# Nanobody substitutions against a mycobacterial glyoxalase-domain protein

The target was a glyoxalase/fosfomycin resistance/dioxygenase domain-containing protein from Mycobacteriaceae.

Target sequence: MLELSLFVRDVDESATFYRAIGVALFNDDHPGRPHVVDGHIGKTGAVLQLFPAGSRPITRVQLGFRVADVATIAAELTRLGIEYEIPGARRLRTRDPNGNRVHLTDVIS

Starting nanobody, numbered sequentially rather than by an antibody scheme: QVQLQESGGGLVQAGGSLRLSCAASERVSQLSNVGWYRQAPGKEREFVATIDASGGLLYADSVKGRFTISRDNAKNTVYLQMNSLKPEDTAVYYCAALLTRYWRTNDYWGQGTQVTVSS

In silico complex, binder last:
């Protein structure tokens, strides 16, 4: 996967969430264009982009991420007031601000 | 307004046990995610354990097998049973809880309870 683009209700709210799960996101604003945030996922060079939906449909998807440490993510989600489920010792499940299911694992192999 | 109160801290010899409690000071409908964190002098606060609303458990590697997090929903209380305590467990222990996600980032923290493990 090279690129994943999400149409979201609020770009900054969604950026706060995806940063909390470890995605390094930066403003990618250009004059005359909507506010956009994007960044690379891991070492593969894959890009996550967050676009304002406006009147368009919000993206509906289920996402899975490999993260460095689910305990660190759980602490960060708590700090942000974001609920999560713990289906196993190295897994978390949560929802992004638009209700998309997000599954996290730190399993190495 | 929800306030959290930790209790059960104290001084204990290495190898001993303590049981910490985290309770809401007011009547609330339900605690959701509840976690225990600790901070030793001169160190950053670190994660210890968390429990989700359905009883799913997550522990830091440093406490696995020694500490057990549990909840009693009838009492709206979360516990941390700490066994086989070591001097490196000495810290202020904090609970942090979510009640129910409403619309944004509200977490609730207690003021902390001191745990001191002597050699």
């Amino acid at each position: 996967m090279l690129e994943l683009s999400l149409f979201v209700r609020d770009v900054d709210e969604s950026a706060t969430f995806y940063r909390a799960i470890g995605v390094a996101l930066f403003n990618d604003d250009h004059p005359g264009r909507p506010h956009v945030v994007d960044g690379h996922i891991g070492k593969t060079g894959a890009v996550l982009q967050l676009f304002p939906a406006g009147s368009r449909p919000i993206t509906r998807v289920q996402l899975g991420f490999r993260v460095a440490d689910v305990a660190t993510i759980a602490a960060e989600l708590t700090r942000l007031g974001i609920e999560y489920e713990i289906p196993g010792a190295r897994r978390l499940r949560t929802r992004d601000p638009n209700g998309n299911r997000v599954h996290l694992t730190d399993v190495i192999s | 307004q929800v306030q959290l109160q930790e209790s059960g801290g104290g001084l204990v010899q290495a190898g001993g046990s303590l049981r910490l409690s985290c309770a809401a000071s007011e009547r609330v409908s339900q605690l959701s995610n509840v976690g225990w964190y600790r901070q030793a002098p001169g160190k950053e606060r670190e994660f210890v354990a968390t429990i989700d609303a359905s009883g799913g458990l997550l522990y830091a590697d440093s406490v696995k097998g020694r500490f057990t997090i549990s909840r009693d929903n009838a009492k709206n209380t979360v516990y941390l049973q700490m066994n086989s305590l070591k001097p490196e467990d000495t810290a202020v222990y904090y609970c942090a809880a979510l009640l129910t996600r409403y619309w944004r980032t509200n977490d609730y923290w207690g003021q902390g309870t001191q745990v001191t493990v002597s050699s």

All structures and binding effects described here were computed, not measured in a laboratory.

## Step 1: Asp107→Lys

In the starting design, the first baseline, CDR3 residue Asp107 grazed target Thr78 and Arg79. With lysine, predicted affinity fell sharply. No reliable pose emerged, perhaps because target Arg79 repelled the new positive charge.

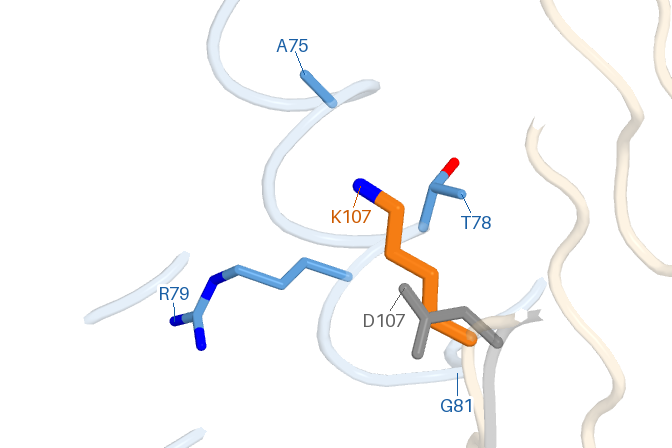
Asp107→Lys overlaid on the baseline pose, with the old side chain gray, the new one orange, and target Ala75, Thr78, Arg79 and Gly81 blue. Dashes in these pictures mark polar contacts in a single prediction; some don't hold up in repeat predictions, and the text doesn't count them.

## Step 2: Asp52→Tyr + Leu98→Pro

In CDR2, Asp52 lay against target Glu85 and Ile86, hydrogen-bonding to the latter's backbone, while CDR3's Leu98 covered target Gly81, Ile82 and Glu83. Predicted affinity dropped steeply, and the binding mode became uncertain. Tyrosine may have broken the hydrogen bond, or proline may have distorted CDR3.

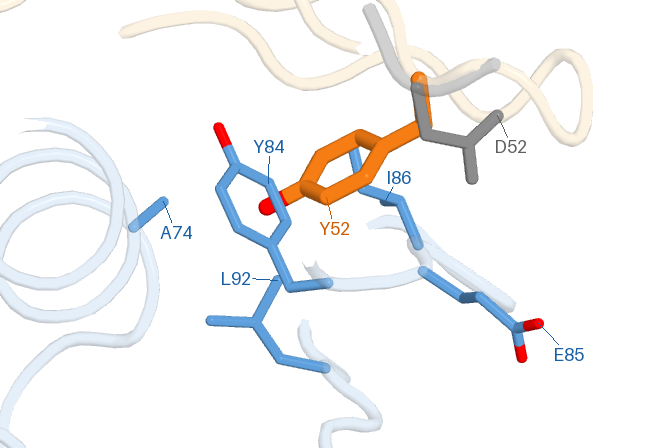
Asp52→Tyr overlaid on the baseline pose, near target Tyr84, Glu85 and Ile86.

## Step 3: Asn33→Gln

Asn33 in CDR1 rested on target Tyr84 and hydrogen-bonded to its backbone. The substitution brought a large fall in predicted affinity and left no dependable pose. Glutamine carries the same amide one carbon farther out, so reach probably mattered.

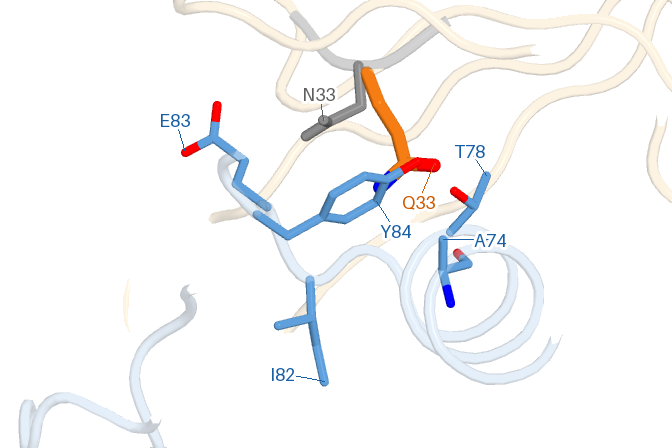
Asn33→Gln overlaid on the baseline pose, near target Ile82, Glu83 and Tyr84.

## Step 4: Leu57→Thr

Leu57 in CDR2 only brushed target Ile86. Predicted affinity rose, and this variant became the baseline. Threonine touched the same residue just as lightly, so the contacts did not explain the gain.

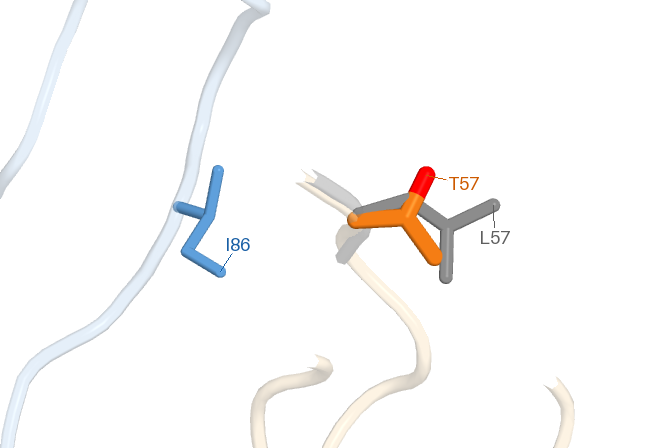
Leu57→Thr beside target Ile86.

## Step 5: Thr50→Leu

CDR2's Thr50 sat against target Tyr84 and formed a hydrogen bond with it. Leucine sent predicted affinity far down, with no convincing complex. It is larger and lacks a hydroxyl, so it likely spoiled a snug polar contact.

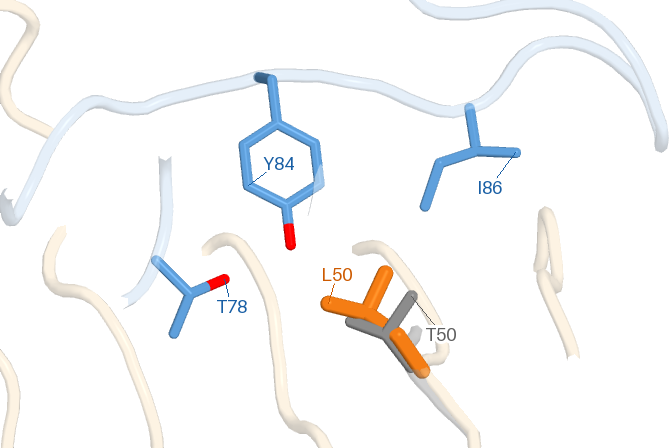
Thr50→Leu with target Thr78, Tyr84 and Ile86.

## Step 6: Arg104→Leu

Arg104 in CDR3 hydrogen-bonded to the backbone of target Leu80, paired backbone to backbone with Gly81, and leaned on Ile82. Predicted affinity fell. Leucine merely skimmed target Glu13 and Gly81, and the lost hydrogen bonds were a plausible cause.

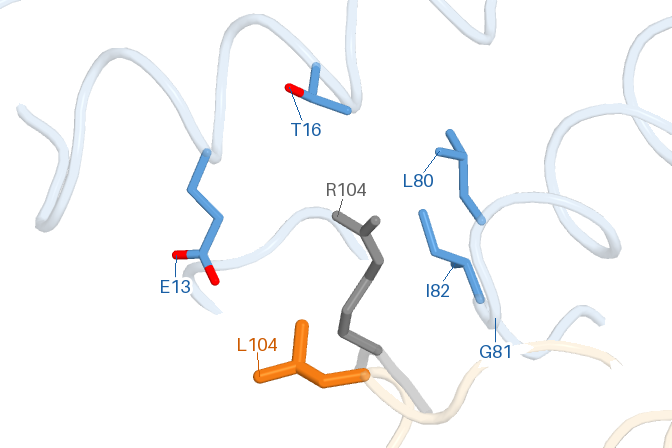
Arg104→Leu with target Glu13, Leu80, Gly81 and Ile82.

## Step 7: Gly56→Tyr + Arg101→Tyr

Both binder residues were peripheral: Gly56 in CDR2 grazed target Ile86, and Arg101 in CDR3 grazed target Glu83. Predicted affinity fell heavily, and the nanobody could not be placed reliably. Crowding at position 56 or the loss of a positive charge near the glutamate could have been responsible.

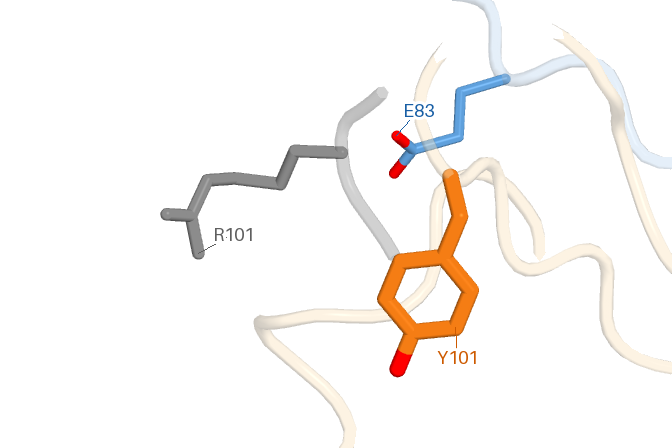
Arg101→Tyr overlaid on the baseline pose, near target Glu83.

## Step 8: Leu58→Phe

Leu58 in CDR2 nestled against a hydrophobic patch of target Val70, Ala71, Ile86 and Ala89. A steep fall in predicted affinity followed, with no settled pose. Phenylalanine is also hydrophobic, which suggested that its larger, rigid ring fitted the patch poorly.

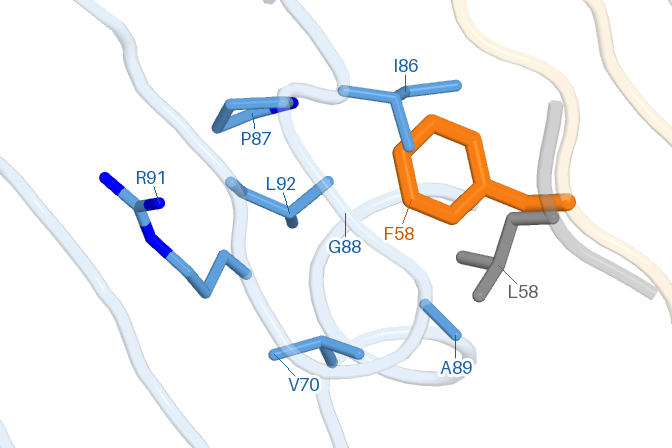
Leu58→Phe overlaid on the baseline pose, near target Val70, Ile86 and Ala89.

## Step 9: Gly56→Leu

Binder Gly56 made only glancing contact with target Ile86. Predicted affinity sank far below the baseline, and the pose was unresolved. The loop may have needed glycine's backbone freedom, or had no room for a large side chain.

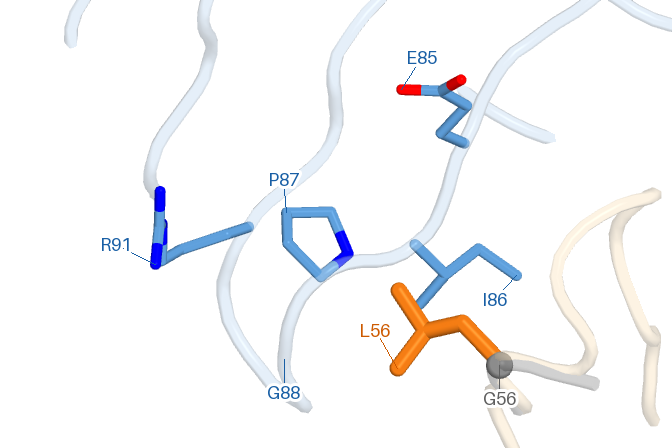
Gly56→Leu overlaid on the baseline pose, near target Ile86, Pro87 and Gly88.

## Step 10: Asp52→Ser + Leu98→Tyr

Binder Asp52 held the backbone of target Ile86, and binder Leu98 lay across target Gly81 to Glu83. Together the substitutions lowered predicted affinity greatly, leaving no trustworthy pose. Serine may have been too short or tyrosine too bulky.

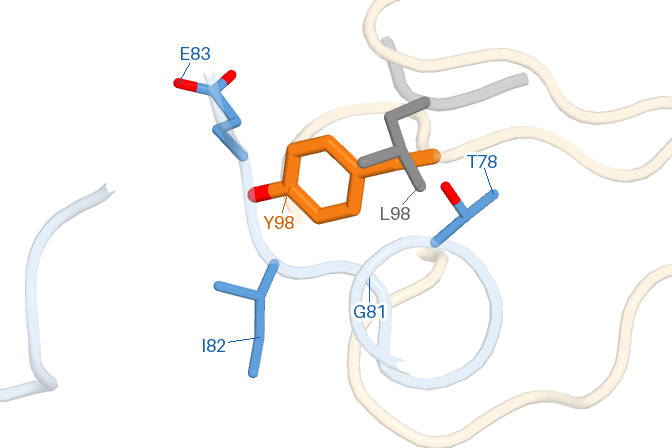
Leu98→Tyr with target Thr78, Gly81, Ile82 and Glu83.

## Step 11: Trp103→Thr + Asp107→Glu

In the baseline, CDR3's Trp103 contacted target Glu13, Phe17, Ile82, Asp96 and Pro97 and hydrogen-bonded to the Arg95 backbone. Binder Asp107 rested on target Thr78. Predicted affinity held about level, and the baseline was kept.

Thr103 had no lasting contact, while Glu107 still met target Thr78. Binder Leu98 traded target Ile82 for Thr78, and binder Thr50 lost its packing against target Tyr84. The tryptophan's extensive contacts were apparently dispensable, unless the other changes compensated.

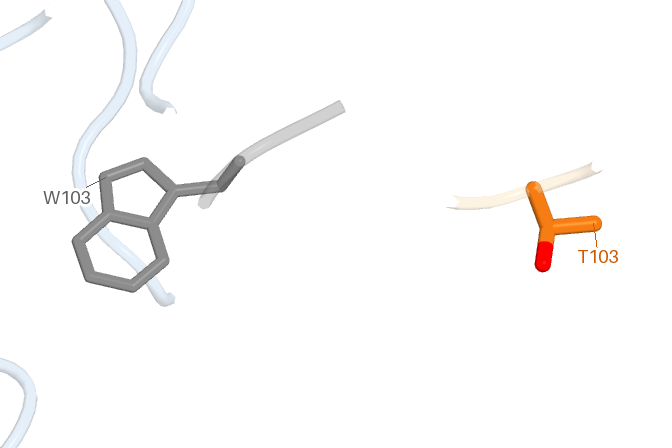
Trp103→Thr, with the old binder overlaid on the new pose.

## Step 12: Leu98→Phe

Binder Leu98, which covered target Gly81, Ile82 and Glu83, was now changed alone. Predicted affinity plunged, and no clear pose remained. An aromatic ring probably did not fit here, which could also have contributed in step 10.

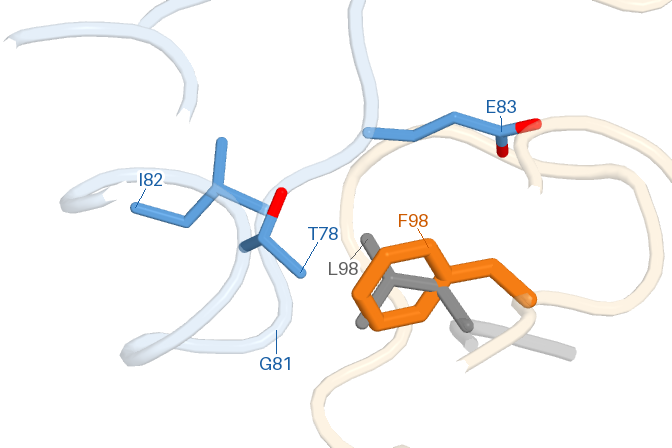
Leu98→Phe with target Thr78, Gly81, Ile82 and Glu83.

## Step 13: Asp52→Lys + Asp107→Glu

Binder Asp52 engaged target Glu85 and Ile86, and binder Asp107 touched target Thr78. The fall in predicted affinity was large, with no reliable complex. Since Glu107 had been tolerated in step 11, lysine was the likelier cause: any attraction to target Glu85 seemingly could not replace aspartate's short-range hydrogen bond.

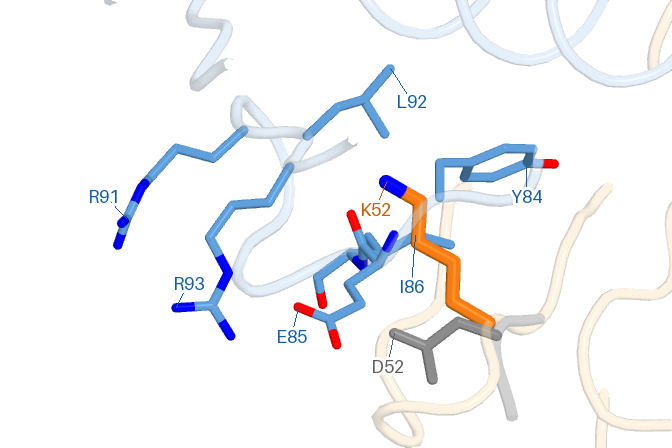
Asp52→Lys overlaid on the baseline pose, near target Glu85, Ile86, Arg91 and Arg93.

## Step 14: Thr50→Ser + Arg101→Asn

Binder Thr50 hydrogen-bonded to and packed against target Tyr84, while binder Arg101 brushed target Glu83. Predicted affinity dropped sharply, and placement became uncertain. Serine keeps the hydroxyl, so the missing methyl group or the lost arginine charge may have mattered; the pair could not distinguish them.

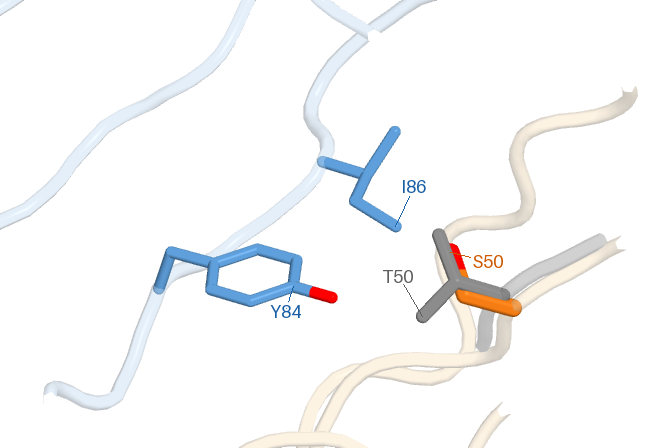
Thr50→Ser overlaid on the baseline pose, near target Tyr84 and Ile86.

## Step 15: Ala53→Arg

Ala53 in CDR2 had no persistent contact with the target. Arginine raised predicted affinity and joined Thr57 in the baseline. It formed a salt bridge with target Glu83, and binder Leu98 gained contact with target Thr78. The long, positive side chain probably helped by reaching a charge that alanine could not.

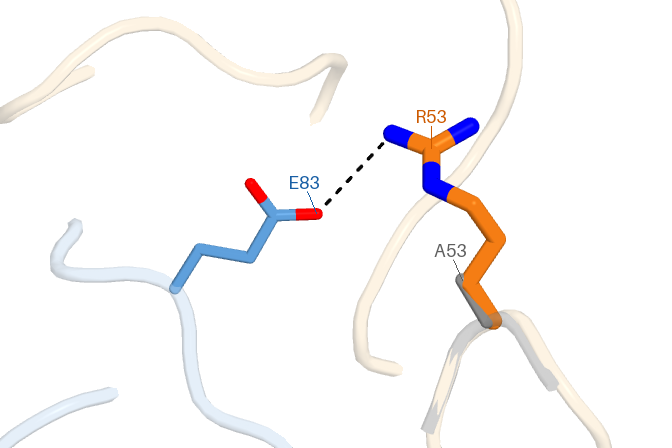
Ala53→Arg beside target Glu83.

## Step 16: Ser32→Lys + Trp103→Gly

Ser32 in CDR1 touched and hydrogen-bonded to target Glu83, while binder Trp103 made the contacts described in step 11. Predicted affinity rose, and both substitutions were carried forward.

Lys32 lay against target Glu83 without the hydrogen bond, and Gly103 made no stable contact. Binder Arg104 and Thr105 lost hydrogen bonds to the backbones of target Leu80 and Gly81, respectively, and binder Lys64 approached the like-charged target Arg90. These contacts did not explain the rise. Extra positive charge near the glutamate or a more relaxed CDR3 may have helped, but neither substitution was tested alone.

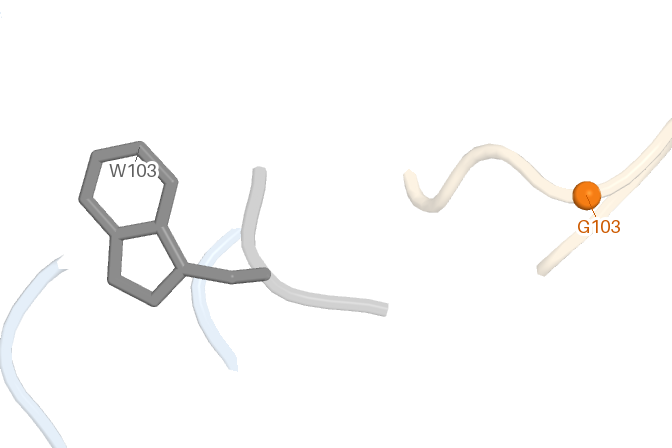
Trp103→Gly, with the old binder overlaid on the new pose.

## Step 17: Gly56→Trp

Binder Gly56 still skimmed target Ile86. With tryptophan, predicted affinity fell steeply and no credible pose was found. As with tyrosine and leucine, bulk or lost flexibility was the probable reason.

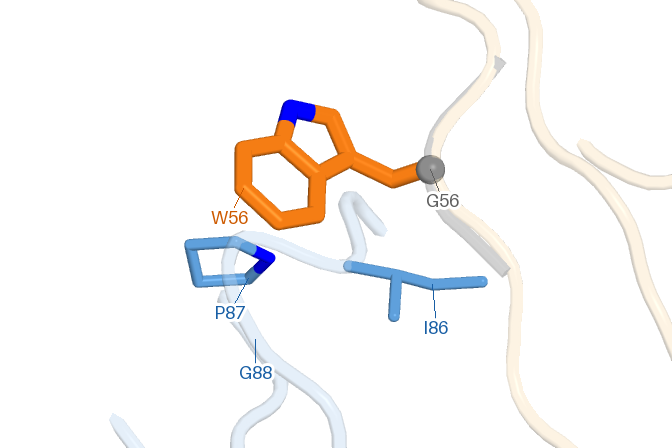
Gly56→Trp overlaid on the baseline pose, near target Ile86, Pro87 and Gly88.

## Step 18: Asp107→Asn

Binder Asp107 now rested on target Thr78 and Arg79. Predicted affinity was essentially unchanged, so aspartate stayed. Asparagine kept only the Thr78 contact. A negative charge thus seemed optional, although lysine had been poorly tolerated.

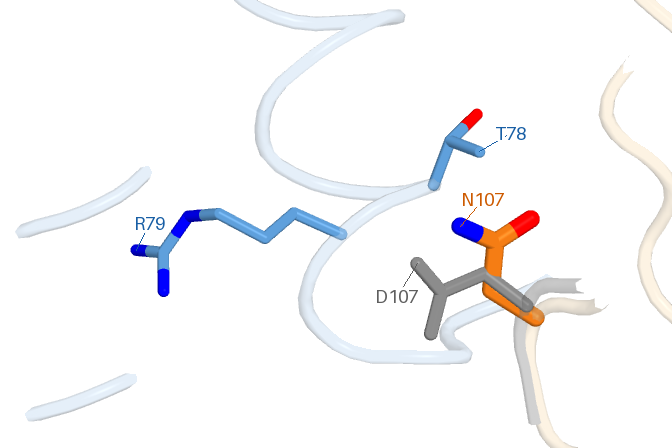
Asp107→Asn with target Thr78 and Arg79.

## Step 19: Thr50→Tyr

In the baseline, binder Thr50 still had its hydrogen bond and packing with target Tyr84. Tyrosine caused a large drop in predicted affinity and left the pose undefined. Its ring likely crowded the site and carried the hydroxyl too far.

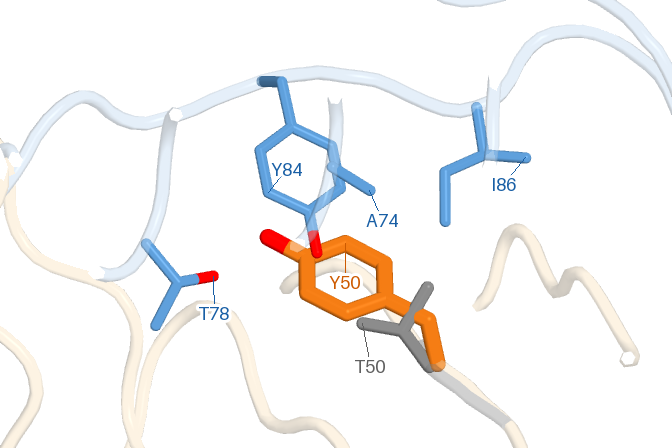
Thr50→Tyr overlaid on the baseline pose, near target Ala74, Thr78, Tyr84 and Ile86.

## Ser32→Lys + Ala53→Arg + Leu57→Thr + Trp103→Gly

The design from step 16 ranked best overall, with a confidently modelled interface and predicted affinity far above that of the start.

Final sequence: QVQLQESGGGLVQAGGSLRLSCAASERVSQLKNVGWYRQAPGKEREFVATIDRSGGTLYADSVKGRFTISRDNAKNTVYLQMNSLKPEDTAVYYCAALLTRYGRTNDYWGQGTQVTVSS

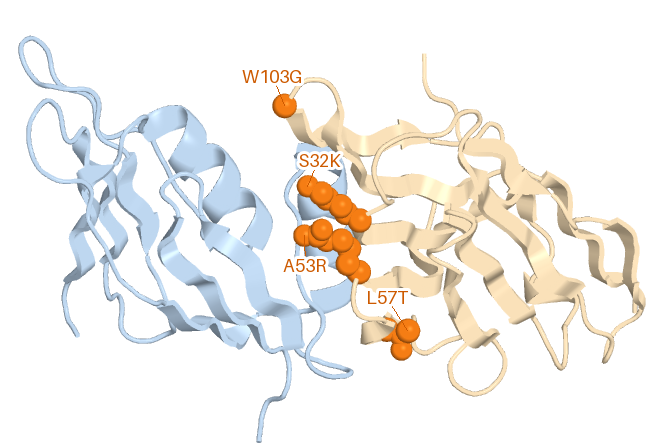
The final complex, with the target pale blue, the binder pale orange and the side chains that differ from the start as orange spheres.

## What this target wants from a binder

The predictions favored short polar side chains along the target's Tyr84 to Ile86 loop: binder Asn33 and Asp52 bonding to its backbone, and Thr50 to Tyr84. On either side they favored leucine over aromatic rings at binder positions 58 and 98, while framework Tyr37 and Phe47 rested on the target's helical Ala75 and Ala71.

Positive charge near target Glu83 appeared useful, most clearly binder Arg53 and possibly Lys32. Elsewhere in the binder, threonine was preferred to leucine at 57, and arginine to leucine at 104. Position 103 did not need tryptophan, and 107 accepted aspartate, asparagine or, in a pair, glutamate.

The predictions argued against bulk at binder position 56, lysine at 107, and resizing the closely fitted residues at 33, 50, 58, 98 and probably 52, where even chemically similar replacements could be costly.